Side-chain changes in a minibinder against a DUF374 domain-containing protein

The starting design was a 67-residue minibinder against a DUF374 domain-containing protein from Alphaproteobacteria. Every structure and binding outcome described here was predicted by computation, not measured.

Target sequence: MWHTGRWQIENGDIAAGLVKEGKPFIACFWHGRMLMIPNAWVYSARVSILISYHRDGIFISRTLRHLGVGTIAGSSSRGGGNALIAIVRALKRGEYIGITPDGPRGPRMRVAPGAISAAKLSGAALLPVTFVASRCRVFSSWDRFVLPYPFARGVVRIGDPIQVPRDADQRESERYRQTLERTLIDLTMTLDSEFGREPVEPDQLRSEVNMTASGGVE

Starting binder sequence: MSLAELFFAALQRAPQIADDDDDGDGDYIMLIRMDPDDDDDDDKPKIRVNLVNTRTGKEYEFEVVAR

This is the structural model for those sequences.
């Protein structure tokens, strides 16, 4: 793996302070920038990462399916809301949560509303996190997945927490969604530029193509 | 093995485990739990993964352990 590289955590004291104070947070990182985020988890607290995923074609050991995999959590066909409940339960147990707000299929670097809902329901701060590597492969997949090469230098950068009021209405919630999205975009593009890399740009939204109808958030 | 390597292994393995539900364009939620105390062997870290098909609600659980 990437043990051969030099990795720095910037603004790690933000997350360390929250953990020390027992304050919950949800780490948010782009689907294409997920790989090195767990290395920044230097705390002894439990962490759970929730990824919306649509990937096939990865090698699978059928042995894991037979030995340690089964339907355990009551496998009724009632999905959707269970992810938010699982997030709240984990945070109440003193665990921490990471999510990829632009998964499973994008649009790339665009925050889905569910991230804001999770913050409101849990009371946890949204904590923007990203990384860059000096040498990496950037895949042409929808998420522009970043795979650092061996011996790369890199940075995991933590942004300022965003607290969403529990009583935020729909308009306020949309403003927080845009704030998280802009923060993550800016963190990621700034890091790309600092390392002399071509910044990965967000997908163009359909609303941005049709902006004459809205001029902004409606 | 580092947490990132276990995480990468989980990312590579999870999409194929739920093939019974993968009729067409299924989205999944993967909950990857990293717990230092949840070790069956004293010095071997592991990751527990819950995988949920969002269309059907079907759930799976598996583990990834250091070799």
């Amino acid at each position: 793996m990437w043990h051969t590289g030099r990795w720095q955590i910037e603004n790690g004291d933000i997350a360390a302070g929250l953990v020390k104070e027992g304050k919950p947070f949800i780490a948010c990182f782009w689907h294409g920038r997920m790989l090195m985020i767990p290395n920044a988890w230097v705390y002894s607290a439990r962490v759970s990462i929730l990824i919306s995923y649509h990937r096939d074609g990865i090698f699978i050991s059928r042995t894991l399916r037979h030995l340690g995999v089964g339907t355990i959590a009551g496998s009724s066909s009632r999905g959707g809301g269970n992810a938010l409940i699982a997030i709240v339960r984990a945070l109440k147990r003193g665990e921490y949560i990471g999510i990829t707000p632009d998964g499973p299929r994008g649009p790339r670097m665009r925050v889905a509303p569910g991230a804001i809902s999770a913050a409101k329901l849990s009371g946890a701060a949204l904590l923007p996190v990203t990384f860059v590597a000096s040498r990496c492969r950037v895949f042409s997949s929808w998420d522009r997945f970043v795979l650092p090469y061996p011996f790369a230098r890199g940075v995991v950068r933590i942004g300022d927490p965003i607290q969403v009021p529990r009583d935020a209405d729909q308009r306020e919630s949309e403003r927080y969604r845009q704030t998280l999205e802009r923060t993550l975009i800016d963190l990621t593009m700034t890091l790309d530029s600092e390392f002399g890399r071509e910044p990965v740009e967000p997908d163009q939204l359909r609303s941005e193509v049709n902006m004459t109808a809205s001029g902004g958030v409606e | 093995m580092s947490l990132a390597e276990l995480f990468f292994a989980a990312l590579q393995r999870a999409p194929q485990i739920a093939d019974d539900d993968d009729d067409g364009d299924g989205d999944y939620i993967m909950l990857i739990r990293m717990d230092p105390d949840d070790d069956d062997d004293d010095d071997k870290p592991k990751i527990r993964v819950n995988l949920v098909n969002t269309r059907t609600g079907k759930e799976y659980e598996f583990e990834v352990v250091a070799r």

The binder's helix laid F7, F8 and L11 against a hydrophobic patch around target M34 and L35, with F7 also reaching target P38, I49 and I51. Its first strand paired, backbone to backbone, with the target strand running from V47 to Y53. Binder D19, D27 and D35 formed salt bridges with target R65, R105 and R46, respectively. Each round changed the binder in the best design so far, called the parent.

Round 1 changed A to Y at position 4, D to E at 19 and E to N at 59. A4 had grazed target L35 and N39, D19 had paired with target R65, and E59 had brushed target S75. Predicted binding was about the same, and the parent stayed. Y4 packed against target W2 and N39, E19 traded the salt bridge for a backbone hydrogen bond to target R55, and N59 remained peripheral. Gain and loss may have cancelled.

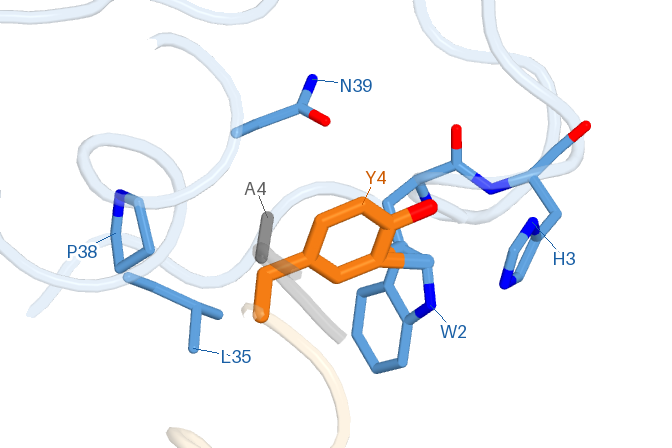
Y replacing A at binder position 4 near target W2, L35 and N39, with the old side chain gray, the new one orange and target residues blue. The close-ups each come from a single predicted structure, whose polar contacts are dashed; the text goes by what most predictions agree on, which may be fewer bonds.

Round 2 changed A to S at position 4, beside target L35 and N39, and Q to L at 12, which had no steady contact. The pair was predicted to strengthen binding and became the parent. S4 hydrogen-bonded to target N39 and the backbone of L35 and packed against M36, while L12 met target L64. A small hydroxyl suits exposed backbone groups and leucine suits a nonpolar neighbor, so either could have helped.

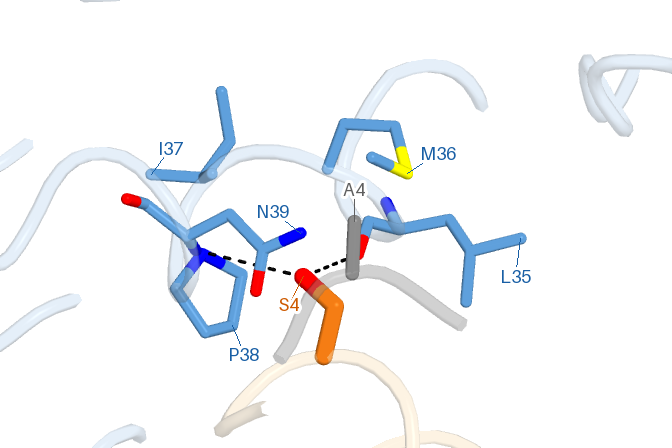
S replacing A at binder position 4, beside target L35, M36 and N39.

In round 3, D became L at position 39, a loop residue without steady contact, and E became N at 61, whose backbone had bonded to target S76. The prediction hardly moved, so neither was kept. L39 found no partner, and N61 hydrogen-bonded to target S77 instead, perhaps an even exchange.

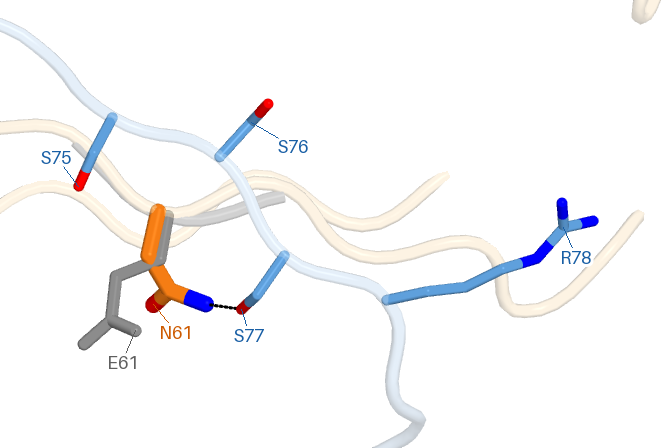
N replacing E at binder position 61, along target S75 to R78.

Round 4 changed L to W at position 3, which rested on target P38, and M to L at 30, whose backbone paired with target I51. Binding was predicted to strengthen, and both were carried forward. W3 stayed on target P38 and added a backbone hydrogen bond to N39, and L30 preserved the strand pairing. Binder M34 gained target W41 but lost I49, and some packing on target Y53 disappeared. An indole offers proline a broad face, a plausible benefit, although it was not tested alone.

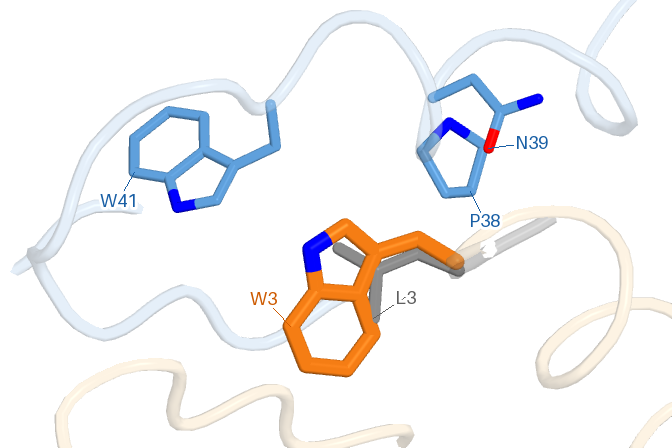
W replacing L at binder position 3, near target P38, N39 and W41.

Round 5 changed two helix residues, L to P at position 11 and P to A at 15. L11 had packed against target M34, and P15 against target I58 and S61. The changes were predicted to weaken binding greatly and were dropped. The binder shifted, with P11 meeting target Y53 and A15 meeting I58 and I60, while binder S2 and S4 lost hydrogen bonds to target N39. Proline cannot donate a helical backbone hydrogen bond, so placing it at 11 may have distorted the helix.

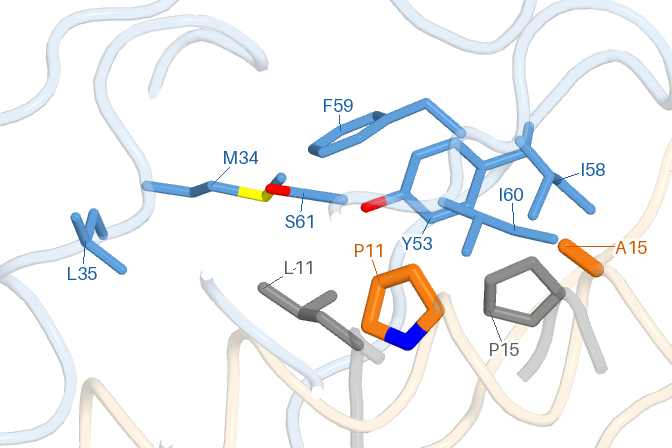
P replacing L at binder position 11 and A replacing P at 15, near target M34, Y53 and I58.

Round 6 changed R to A at position 13, which had no steady partner, and L to I at 30, paired with target I51. Predicted binding weakened sharply, and the parent stood. A13 made no lasting contact, and I30 kept the pairing and added packing on target Y53, yet the binder moved. Branching next to the backbone may fit poorly at 30, but the contacts did not explain the loss.

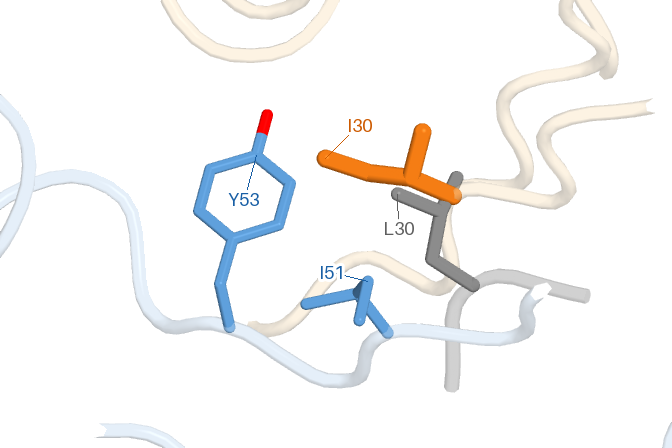
I replacing L at binder position 30, beside target I51 and Y53.

Round 7 changed G to T at position 26, I to M at 29 and Y to Q at 60. G26 had shared a backbone bond with target R55, I29 had packed against target L50, and Y60 had skimmed target R78. With predicted binding essentially unchanged, none was retained. T26 and M29 kept the same partners, and Q60 only brushed target S76. A new salt bridge between binder D25 and target R105 brought no evident net benefit.

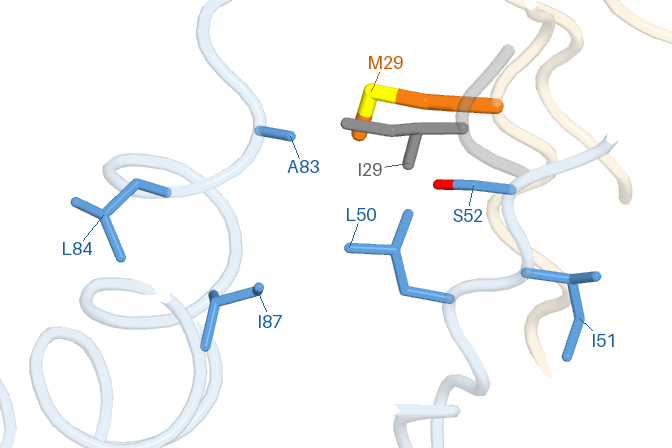
M replacing I at binder position 29, near target L50, A83 and I87.

In round 8, V became T at position 52 in the second strand, and Y became H at 60 in the third. They had only grazed target A83 and R78, respectively. This pair was predicted to weaken binding and was discarded. T52 had no steady contact, H60 skimmed target S75 and S76, and the binder shifted. Such faint contacts explained little, though a polar group at 52 may have unsettled the binder's own packing.

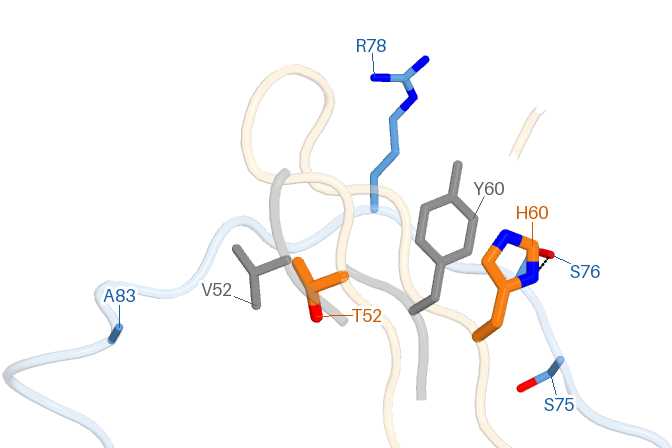
H replacing Y at binder position 60 and T replacing V at 52, near target S75, S76, R78 and A83.

Round 9 changed A to S at position 14, P to M at 15 and I to V at 32. A14 had brushed target Y53, P15 had lain on target I58 and S61, and I32 had paired with the backbone of target I49. The prediction favored the trio for stronger binding, making it the parent. M15 reached target Y53, F59 and I60, and binder L12 also gained I60. S14 had no steady contact, and V32 kept the pairing. Methionine plausibly filled this hydrophobic patch while relieving the helix of a proline, though its share was not isolated.

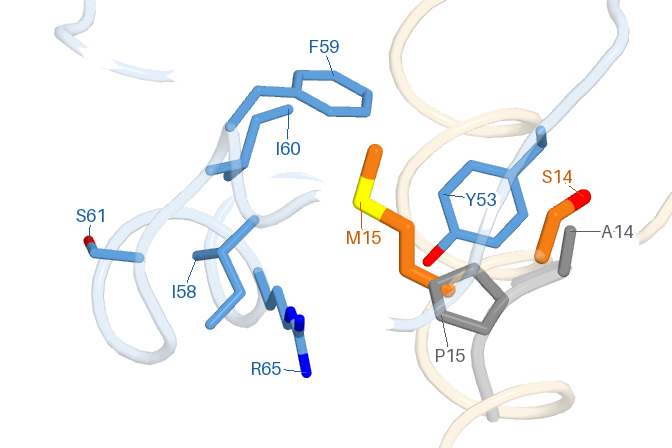
M replacing P at binder position 15 and S replacing A at 14, near target Y53, I58, F59 and I60.

Round 10 changed D to Q at position 19, D to E at 35 and D to T at 37. D19 and D35 had formed salt bridges with target R65 and R46, and D37 had grazed target S44. Weaker binding was predicted, so the aspartates stayed. Q19 made a backbone hydrogen bond to target R55, E35 scarcely reached R46, and T37 had no steady partner. Losing the R65 bridge had been tolerated in round 1, so losing both bridges, or reducing the negative charge, seemed a likelier cause.

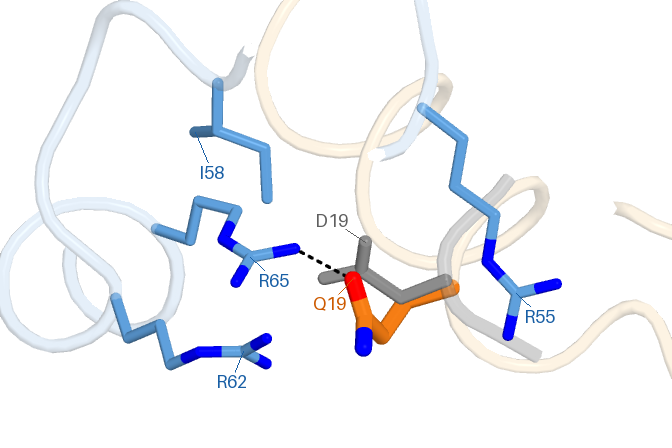
Q replacing D at binder position 19, near target R55, R62 and R65.

Round 11 changed Q to L at position 16, lightly touching target V69, and F to M at 62, lightly touching target A73 to S75. These were predicted to weaken binding and were set aside. L16 packed against target R65 and V69, but M62 made no steady contact. The aromatic ring may have supported the third strand in a way that extra helix packing could not replace.

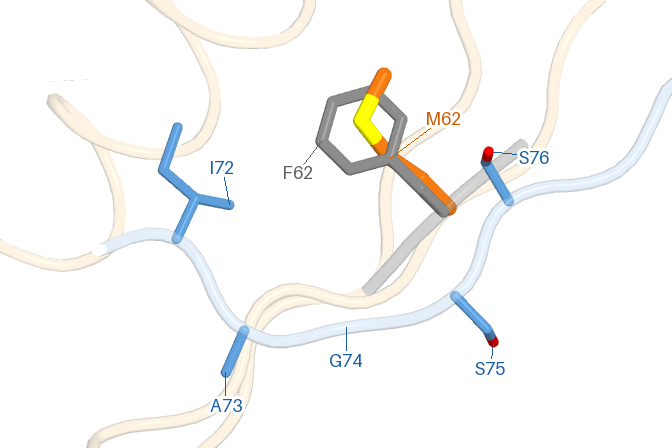
M replacing F at binder position 62, along target I72 to S76.

Round 12 changed R to A at position 13, G to A at 26 and Y to W at 60. R13 had grazed target S75, G26 had made backbone bonds with target H54 and R55, and Y60 had brushed target S76 and S77. Together they were predicted to strengthen binding and formed the new parent. A13 packed against target G68, V69 and I72, A26 kept its bonds, and W60 lay on target S77. Binder A9 gained target T71, and L11 moved from target M34 to F145. Alanine at 13 may have allowed a closer approach, but it had accompanied a large predicted loss in round 6, so any benefit probably depended on context.

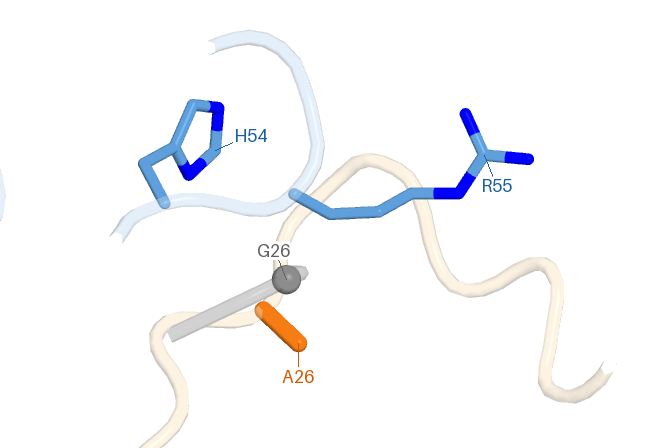
A replacing G at binder position 26, beside target H54 and R55.

In round 13, D became G at position 22, which had a salt bridge with target R55, and I became L at 29, which packed against target L50. Predicted binding came out far weaker, and the parent was retained. G22 hardly reached target R55, while L29 kept L50 and added A83. Contacts with target N39 and T71 were also lost. Since methionine had been tolerated at 29, the missing charge and a looser loop were plausible causes, though leucine's shape could also have mattered.

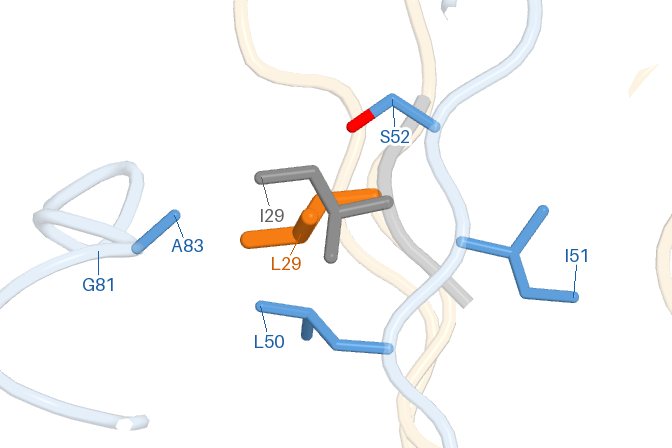
L replacing I at binder position 29, near target L50, G81 and A83.

Round 14 changed L to E at position 11, E to I at 59 and E to A at 63. L11 had packed against target F145. E59 had bonded to the backbone of target R78 and G81 and lain on G79 and G80, and E63 had paired with target A73 and G74. The set was predicted to weaken binding severely and was rejected. No reliable placement of the binder emerged, so new contacts could not be read. A charge in a hydrophobic patch and the loss of a polar group at 59 were both plausible costs.

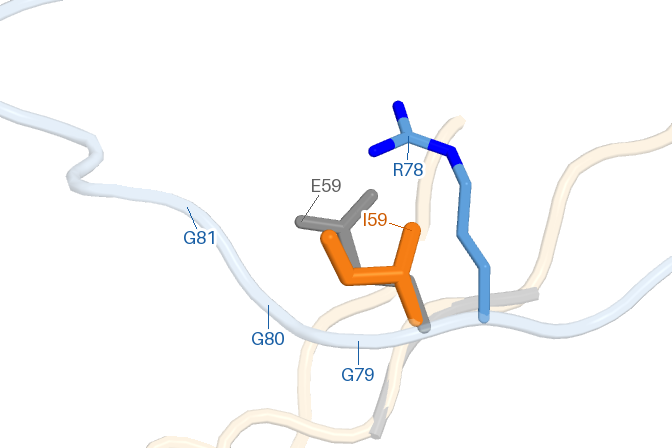
I replacing E at binder position 59, laid onto the parent's pose beside target R78 to G81.

Round 15 changed F to Y at position 7, P to Y at 36 and E to Q at 59. F7 had sat among target M34, L35, P38, I49 and I51, P36 on target S44, and E59 along target R78 to G81. Binding was predicted to weaken markedly, and none was kept. Y7 hydrogen-bonded to the backbone of target M34 but lost I49, and Y36 made only glancing contacts. Q59 switched its backbone pairing to target S77 and bonded to G79 instead of G81. Binder W3 lost target P38 and N39. The added hydroxyl at 7 may have displaced the helix, with the altered strand pairing another possible cost.

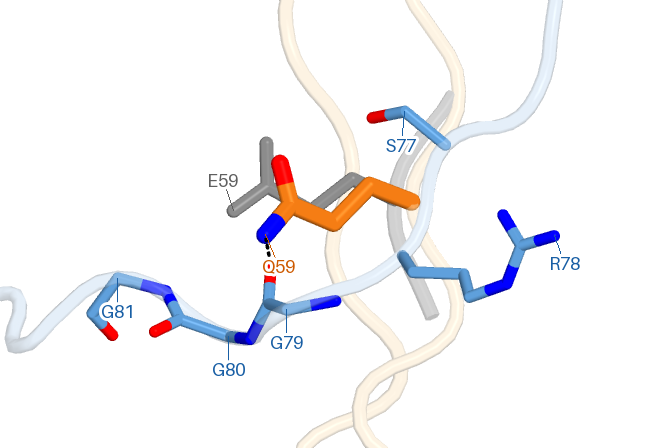
Q replacing E at binder position 59, along target S77 to G81.

Round 16 changed G to D at position 24, which had skimmed target H54 to D56, and E to V at 59, which lay along target R78 to G81. A large weakening of binding was predicted, leaving the parent in place. D24 gained a salt bridge with target R55 and a backbone bond to H54. V59 paired with target S77 and lost the glycine contacts, and the helix lost packing on target G68, V69 and T71. Glutamate may have held the strand in register by bonding to the glycine loop. Asparagine had been tolerated in round 1, when position 59 was scarcely engaged, and no replacement there was tested alone.

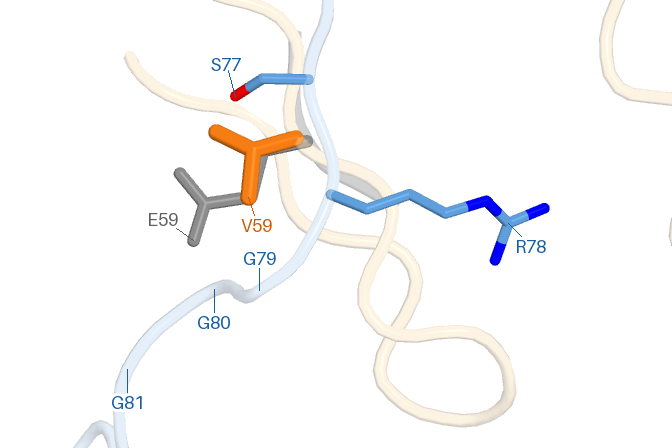
V replacing E at binder position 59, along target S77 to G81.

The best design overall came from round 12 and carried the changes of rounds 2, 4, 9 and 12. It was predicted to bind far more strongly than the starting design, with a confidently modelled interface.

Final binder sequence: MSWSELFFAALLASMQIADDDDDGDADYILLVRMDPDDDDDDDKPKIRVNLVNTRTGKEWEFEVVAR

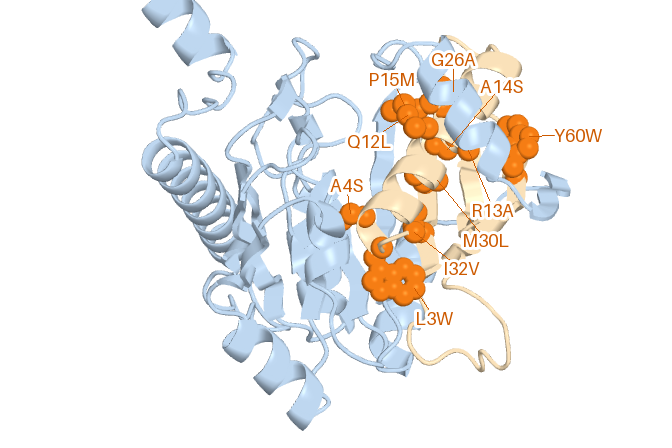
The whole final complex, with the target pale blue, the binder pale orange and side chains that differ from the start as orange spheres.

For this target, the predictions favor a binder helix with hydrophobic side chains at 7, 8, 11, 12 and 15, covering the surface around target L35, I51, F59, I60, L64 and F145. They favor tryptophan at 3 against target P38, a small hydroxyl at 4 beside target N39 and, in this setting, alanine at 13 against target G68 and V69. Binder strands should pair with target V47 to Y53 and A73 to R78, with leucine at 30 and aromatics at 60 and 62. Aspartates at 19, 22, 27 and 35 suit target R65, R55, R105 and R46, and glutamate at 59 suits the target's G79 to G81 loop.

The predictions argue against proline or charge at 11, tyrosine at 7, isoleucine at 30, removing the acids that face target arginines, and replacing E59 once it engages the glycine loop. Because changes always came in groups, each of these preferences remains an inference.